The target was nucleoside 2-deoxyribosyltransferase: MKKIYISGKITNNANYKADFEAAELALKIAGFQPVNPAEEHLPDGATWADYMRHDIKLLCDCDAIYMLNGWRESAGAKIEHKLARDLGIEIIYEIKKPVYNTEYRHAQYMKNREEINRKARARYRAKCGIKAIKEAE

The starting binder was a nanobody, numbered sequentially along its chain: QVQLQESGGGLVQSGGSLRLSCAASRNILILNGVGWYRQAPGNQRELVASINRAGKIMYVDSVKGRFTISRDIAENTVYLQMNSLNPEDTAVYYCKGFLLSSGPLYGYWGKGTQVTVSS

The predicted pose of the binder on its target:
């Protein structure tokens, strides 16, 4: 089973636990073994560097790194990205979700269905001289 | 691109059965996995069951033994057989495709299909 390290913005990101958990679930469903560094808990007093050293050890034991959206705003994630590139660890990027892509396409589909149906009713009423029907779809 | 559309929802009495379908517009093996989710009013959308490209299946505990996920690759369809339904299963059910490559496919949600279980 391919081990995939999850990399993204943790510091100054109030939603990081939810972001990393969502990625973990998606990776499990896809048939991979996620490694979620946001679940790591070092002793009180641990510094940013202590976490980075720990996380680098986890990354080095993985087959790939999965870069969450916003990783470019994280110093830690940028270090992990460079390390993965230099060590030949496969880099996979989270696909950005355009705000209107899925919902917009659905709305356009519904509008197009209404237009097609309206045109079909109009052609039926006309009846006369029906020639080649415009290709729909 | 792969579009997903759910069907098969409806009204059923407690103890009854329903079979949901998630039809893909293209070869479903393009996806790394397909998951069924449900959302009751006022709740978050939650995973119910999933099947990956290799056919490995996962269920959440609340549906184990009652629900069965399966697929028909030739028909590009994933199914959710729901048996021994109870009113707590009432929700809108969604399918979601997962793709972890650099392809143009997004994690696309269908419109959902309503399942209502009367007591």
């Amino acid at each position: 089973m391919k081990k995939i390290y999850i990399s993204g913005k943790i510091t100054n990101n109030a939603n990081y636990k939810a972001d990393f958990e969502a990625a973990e679930l998606a990776l499990k469903i896809a048939g991979f073994q996620p490694v979620n560094p946001a679940e790591e808990h070092l002793p009180d007093g641990a510094t940013w560097a202590d976490y980075m050293r720990h996380d680098i050890k986890l990354l080095c034991d993985c087959d790939a790194i999965y870069m969450l959206n916003g990783w470019r705003e994280s110093a830690g994630a940028k270090i992990e990205h460079k390390l993965a590139r230099d060590l030949g660890i496969e880099i996979i990027y989270e696909i950005k979700k355009p705000v209107y892509n899925t919902e917009y396409r659905h709305a356009q589909y519904m509008k197009n269905r209404e237009e097609i149906n309206r045109k079909a009713r109009a052609r039926y009423r006309a009846k006369c001289g029906i020639k080649a029907i415009k290709e729909a779809e | 691109q792969v579009q997903l559309q759910e069907s098969g929802g409806g009204l059923v009495q407690s103890g009854g059965s329903l079979r949901l379908s998630c039809a893909a517009s293209r070869n479903i093996l393009i996806l790394n996995g397909v998951g069924w989710y449900r959302q009751a009013p006022g709740n978050q959308r939650e995973l119910v069951a999933s099947i990956n490209r290799a056919g490995k299946i996962m269920y959440v505990d609340s549906v184990k033994g009652r629900f069965t996920i399966s697929r028909d690759i030739a028909e590009n369809t994933v199914y959710l057989q729901m048996n021994s339904l109870n009113p707590e299963d009432t929700a809108v059910y969604y399918c979601k495709g997962f793709l972890l490559s650099s392809g143009p496919l997004y994690g696309y949600w269908g419109k959902g299909t309503q399942v209502t279980v009367s007591s």

All structures here were predicted, and every binding outcome was inferred from them rather than measured.

The first mutant changed the binder's asparagine 52 to threonine, in CDR2, where Asn52 lay against target Gly31. Here the mutation lowered predicted binding. The mutant could not be placed reliably on the target, leaving no contacts to explain the loss, and the starting binder remained the parent sequence.

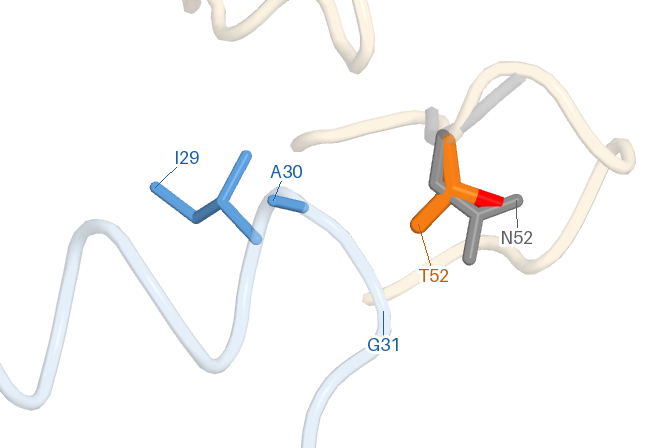
Asparagine 52 (gray) to threonine (orange), with the mutant overlaid on the parent's pose and target Ile29, Ala30 and Gly31 in blue. Each close-up shows one of several predicted models, with close polar atoms joined by dashes; the text goes by what most predictions agree on, which may be fewer bonds.

The same neighbour of target Gly31 was next mutated from asparagine 52 to lysine. Introducing lysine into the binder decreased its predicted affinity. No dependable binding mode emerged, though a long, charged side chain may have been hard to accommodate so near the target's backbone.

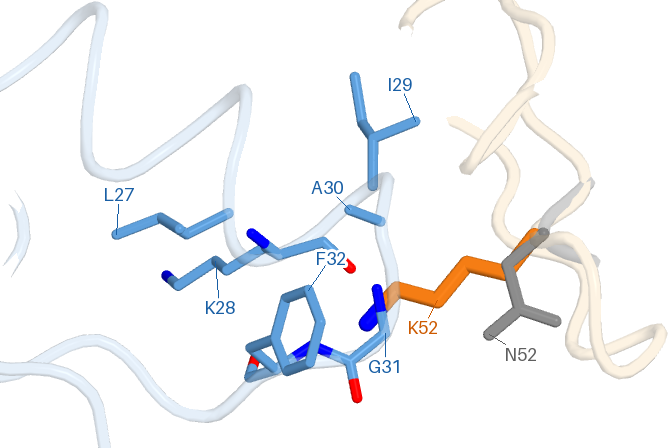
Asparagine 52 to lysine, overlaid on the parent's pose beside target residues Leu27 to Phe32.

In CDR3, leucine 99 to proline replaced a residue that had no consistent contact with the target. In this mutant, modelled recognition of the target was poorer. Its position on the target was uncertain. Proline restricts the backbone and removes an amide hydrogen, so it may have distorted the loop between two binder residues that did make contact, Phe98 and Leu100.

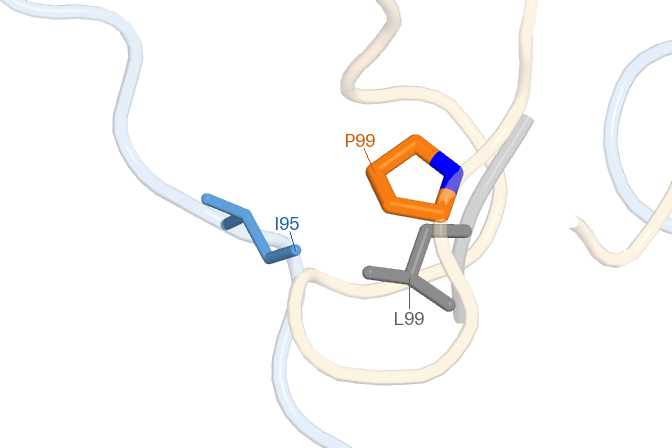
Leucine 99 to proline, overlaid on the parent's pose, with target Ile95.

Asparagine 32 to phenylalanine altered a CDR1 residue that rested on target Ala30. With this mutation, interaction with the target was predicted to be disfavoured. There was no trustworthy pose to inspect, but the end of the target's helix may have offered too little room for an aromatic ring.

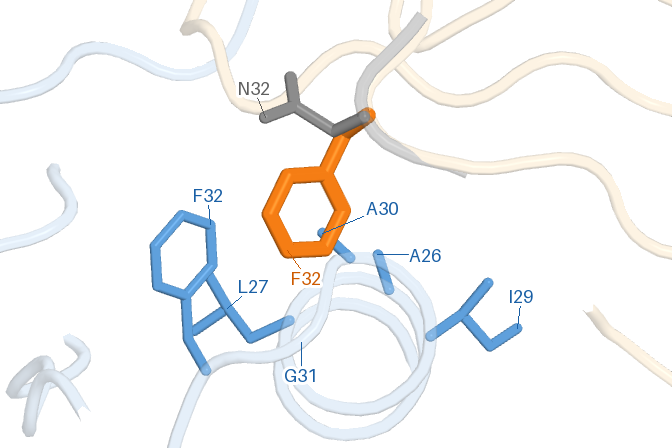
Asparagine 32 to phenylalanine, overlaid on the parent's pose near target Ala26, Ile29, Ala30 and Phe32.

Proline 104 to alanine changed a CDR3 residue that made no lasting contact with the target. Predicted affinity rose sharply relative to the parent sequence. The binder shifted, and Ala104 settled against target Ile95. Its neighbour Leu105 now met target Tyr66 and formed a backbone-to-backbone hydrogen bond with target Tyr93, while binder Leu100 let go of target Leu27 and Tyr66. Removing the proline ring probably freed CDR3 to lie along the target strand that carries Tyr93. This mutant became the parent sequence.

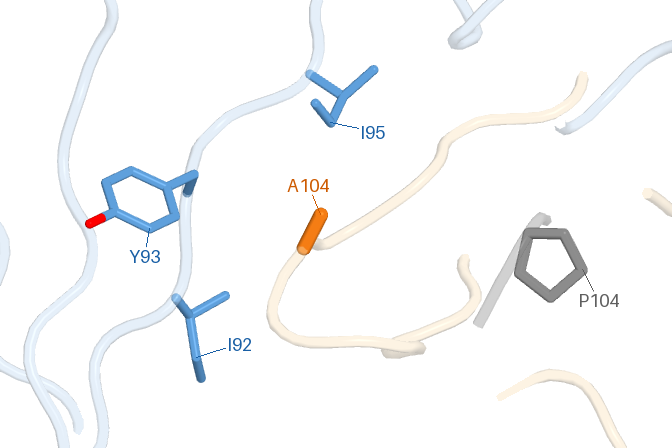
Proline 104 to alanine, with the earlier binder overlaid on the new pose beside target Ile92, Tyr93 and Ile95.

One mutant combined arginine 26 to asparagine in CDR1 with serine 50 to leucine and methionine 58 to phenylalanine in CDR2. Arg26 had no regular partner, Ser50 touched target Ile29, and Met58 lay across target Lys28 and Ile29. Computed affinity for the target worsened greatly. No convincing complex was obtained. Two bulkier side chains may have crowded Ile29, although none of the three mutations could be blamed individually.

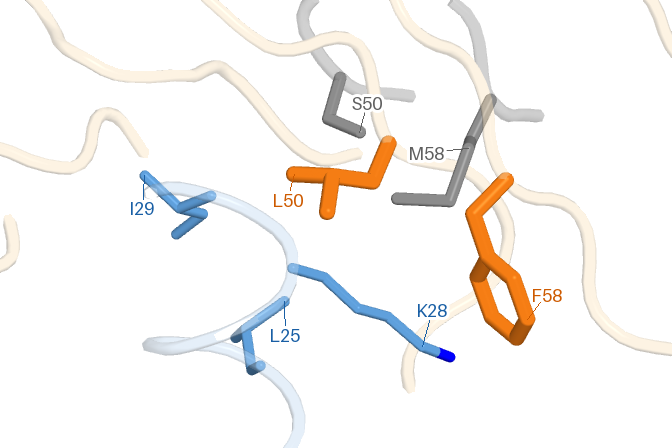
Methionine 58 to phenylalanine and serine 50 to leucine, with target Leu25, Lys28 and Ile29.

Serine 50 to leucine was also combined with two CDR3 mutations, phenylalanine 98 to tryptophan and tyrosine 108 to phenylalanine. Ser50 and Phe98 both met target Ile29, Phe98 also covered target Ala26, and Tyr108 had no stable contact. Here the mutations lowered predicted binding by a wide margin. The binder again lacked a reliable placement. Overfilling the space around the helix was a plausible cause, but the separate effects were unresolved.

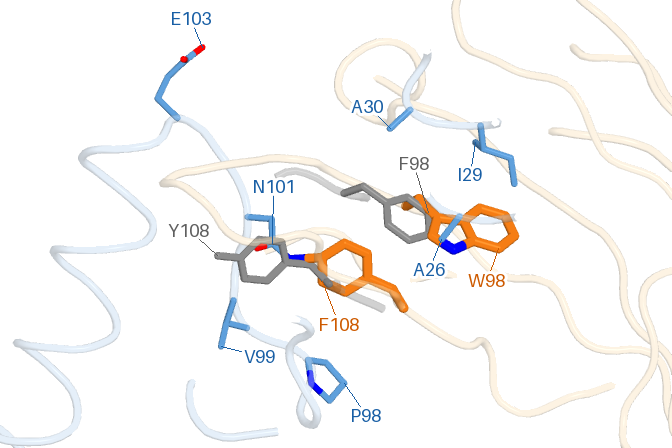
Phenylalanine 98 to tryptophan and tyrosine 108 to phenylalanine, with target residues including Ala26, Ile29, Pro98 and Val99.

Alanine 104 to glycine removed the CDR3 methyl group that sat against target Ile95. Introducing glycine left the binder's predicted affinity about unchanged. The pose moved, and Gly104 only grazed target Ile92, Tyr93 and Ile95. This suggested that the earlier gain owed more to losing proline than to alanine's small contact. The parent sequence kept Ala104.

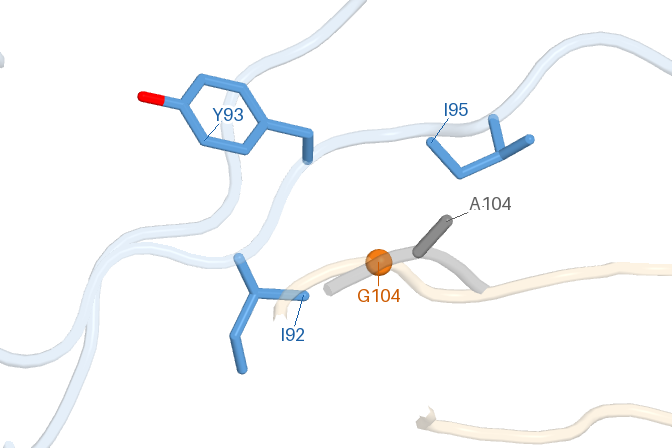
Alanine 104 to glycine, with target Ile92, Tyr93 and Ile95.

Alanine 54 to glycine trimmed a CDR2 residue with no persistent target contact. In this mutant, modelled recognition of the target was intact, at about the parent's level. Gly54 found no partner either, so the methyl group appeared dispensable. The mutation was not adopted from this mutant.

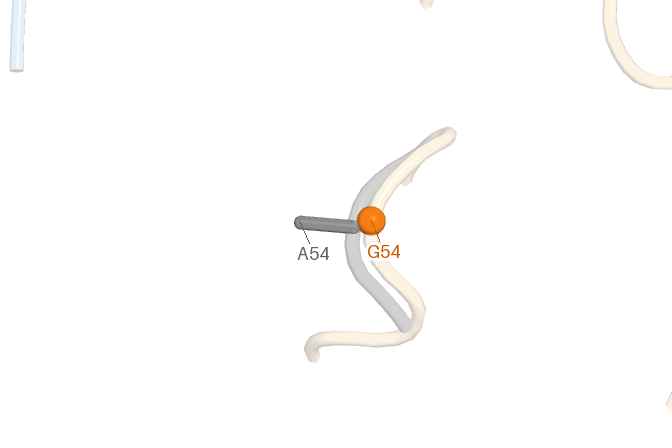
Alanine 54 to glycine, with no target residue near enough to be drawn.

Isoleucine 57 to lysine put a charge at another CDR2 position that did not steadily engage the target. Interaction was predicted to be essentially unaffected. Lys57 also stayed off the target, presumably with its charge in solvent. Elsewhere, binder Tyr108 picked up a contact with target Val99, to no evident benefit, and the parent sequence was retained.

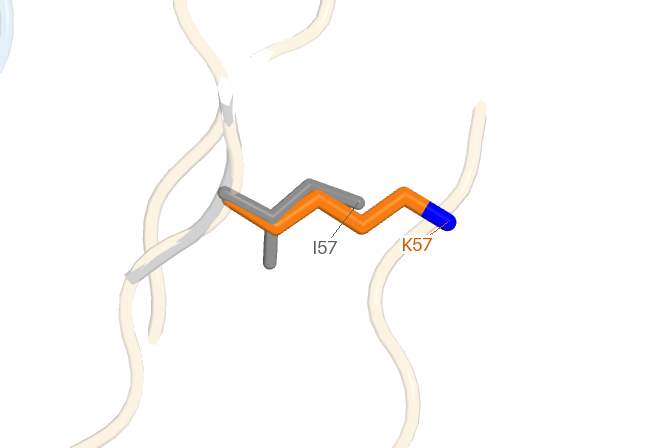
Isoleucine 57 to lysine, with the earlier binder overlaid on the new pose and no target residue close enough to show.

The next mutant joined asparagine 52 to threonine, alanine 54 to glycine and phenylalanine 98 to tyrosine. Asn52 had touched target Gly31, Ala54 had no steady partner, and Phe98 had covered target Ala26 and Ile29. Predicted affinity rose relative to the parent sequence. Thr52 and Tyr98 kept their predecessors' contacts and Gly54 remained free, but the pose adjusted and binder Leu105 reached target Ala26. Tyrosine preserved the flat ring against the helix, and the closer seating of Leu105 may have helped.

No single mutation could take the credit. Thr52 had been unfavourable on its own in the starting binder, so either its effect depended on context or the other changes outweighed it. All three mutations entered the parent sequence.

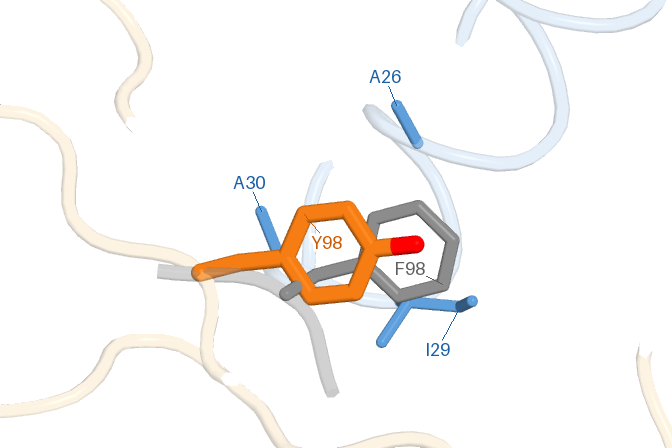
Phenylalanine 98 to tyrosine, with target Ala26, Ile29 and Ala30.

Alanine 104 to isoleucine enlarged the CDR3 side chain facing target Ile95. Computed affinity for the target improved. Ile104 held the same partner in a shifted pose. It probably buried more hydrophobic surface than alanine or glycine could, without proline's constraint on the backbone. Ile104 was carried into the parent sequence.

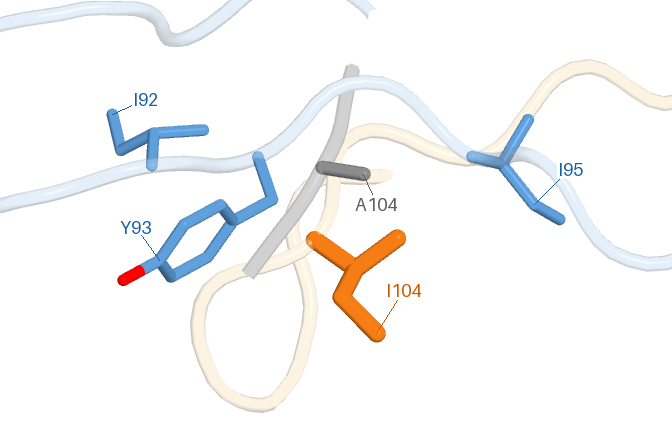
Alanine 104 to isoleucine, with target Ile92, Tyr93 and Ile95.

Asparagine 32 to proline, serine 50 to tyrosine and tyrosine 98 to serine together changed all three CDRs. On the target's helix, Asn32 had touched Ala30, Ser50 had touched Ile29, and Tyr98 had spanned Ala26 and Ile29. Here the mutations lowered predicted binding steeply.

In the altered pose, Pro32 had no firm contact, while Tyr50 lay on target Leu25, Lys28 and Ile29. Ser98 hydrogen-bonded to the backbone of target Ala26 and touched Ile29 and Ala30. Binder Tyr37 replaced Leu47 as the framework's contact with target Ile29, and binder Leu105 gained target Leu27. These additions may not have made up for losing the ring at position 98 and the CDR1 contact, though the three effects could not be separated.

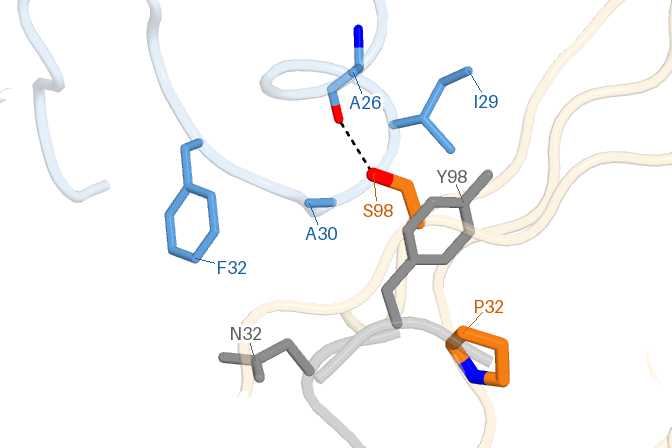
Tyrosine 98 to serine and asparagine 32 to proline, with target Ala26, Ile29, Ala30 and Phe32.

Methionine 58 to isoleucine put a shorter, branched side chain where CDR2 met target Lys28 and Ile29. Introducing it left predicted affinity much as it was. The binder shifted, and Ile58 merely brushed Lys28, which implied that methionine's contacts contributed little. Met58 stayed in the parent sequence.

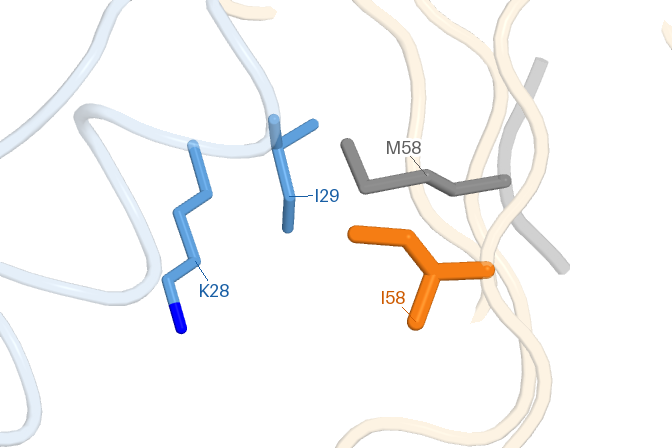
Methionine 58 to isoleucine, with target Lys28 and Ile29.

Glycine 33 to valine in CDR1 came with leucine 100 to phenylalanine and glycine 103 to serine in CDR3. Gly33 had skimmed target Ile29 and Ala30, Leu100 had nestled against target Phe32 and Ile92, and Gly103 had shared a backbone hydrogen bond with target Tyr93. In this mutant, modelled recognition of the target was far poorer. No credible pose was found. Each mutation added bulk at the interface, so any of them might have prevented a close fit.

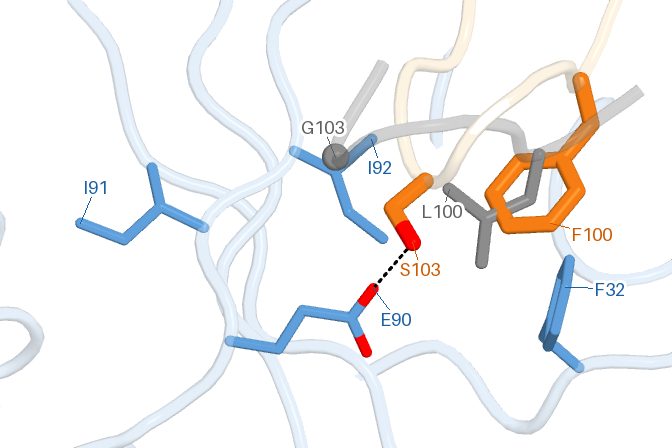
Leucine 100 to phenylalanine and glycine 103 to serine, with target Phe32, Glu90, Ile91 and Ile92.

Glycine 33 to serine changed only the CDR1 position that lightly touched target Ile29 and Ala30. With this mutation, interaction was predicted to be strongly disfavoured. Ser33 hydrogen-bonded to the backbone of target Ile29, and both it and binder Tyr98 met target Ala30. However, the binder moved, and its Asn32, Ser50 and Thr52 lost their respective contacts with target Ala30, Ile29 and Gly31. Even a small side chain seemed to wedge the surrounding residues off the helix, costing more than the hydrogen bond returned.

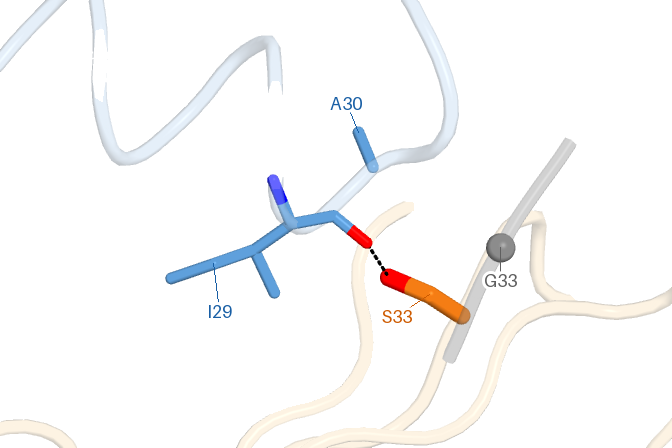
Glycine 33 to serine, with target Ile29 and Ala30.

Glycine 103 to valine added a branched side chain where the CDR3 backbone paired with that of target Tyr93. Predicted affinity fell relative to the parent sequence. The hydrogen bond survived a shift in pose, and Val103 also leaned on Tyr93, so the contacts did not explain the decline. The loop may have needed a backbone shape that glycine adopts more easily.

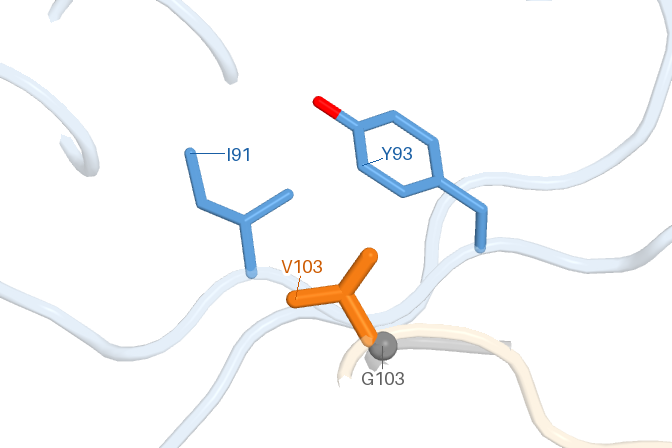
Glycine 103 to valine, with target Ile91 and Tyr93.

Glycine 103 to leucine placed a longer side chain on the same backbone partner of target Tyr93. Computed affinity for the target worsened. Leu103 kept the hydrogen bond and touched target Glu90, a charged residue and an indifferent match for leucine. Since valine had also fared worse, the loss of glycine's flexibility was the likelier shared cause, and Gly103 was retained.

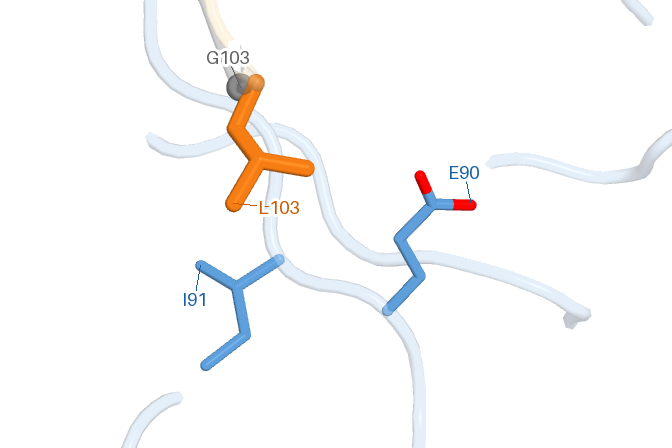
Glycine 103 to leucine, with target Glu90 and Ile91.

The best design overall differed from the start by asparagine 52 to threonine, alanine 54 to glycine, phenylalanine 98 to tyrosine and proline 104 to isoleucine. Its interface was modelled with confidence, and its predicted binding was far better than that of the starting binder.

Its sequence was: QVQLQESGGGLVQSGGSLRLSCAASRNILILNGVGWYRQAPGNQRELVASITRGGKIMYVDSVKGRFTISRDIAENTVYLQMNSLNPEDTAVYYCKGYLLSSGILYGYWGKGTQVTVSS

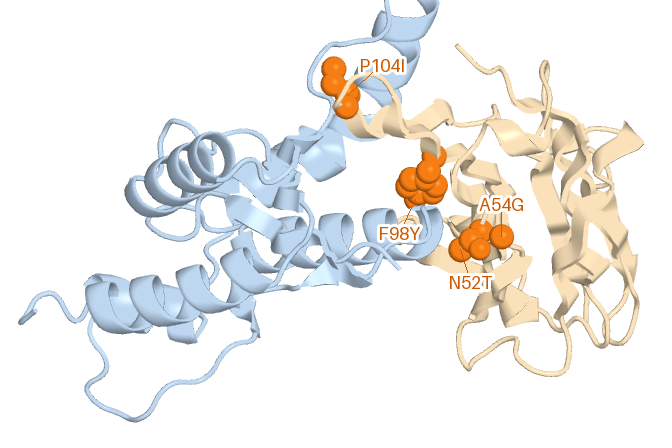
The whole final complex, with the target in pale blue, the binder in pale orange and the side chains that differ from the start as orange spheres.

The predictions favoured a binder that held two parts of this target at once. The first was the helix from Leu25 to Ala30, with Gly31 just beyond it. Binder Leu47, Ser50, Met58 and Tyr98 surrounded target Ile29, while binder Tyr37, Asn32 and Thr52 met target Leu25, Ala30 and Gly31, respectively. The preferred binder had glycine at 33, asparagine over phenylalanine at 32, and a single aromatic ring at 98. A small residue at 50 also looked preferable, although the evidence for 50 and 98 came only from combined mutations. Positions 54, 57 and 58 tolerated the substitutions tried.

The second part was the strand around target Tyr93, which paired with the backbone of binder Gly103 and Leu105. Hydrophobic contacts flanked this pairing: binder Leu100 on target Phe32 and Ile92, Leu105 on target Ala26 and Tyr66, and Ile104 and Tyr106 on target Ile95. Here the predictions favoured glycine at 103 and a sizeable aliphatic side chain at 104. Across the interface, they argued against proline at 99 or 104 and against replacing the glycines at 33 and 103, even when the replacement made a new contact.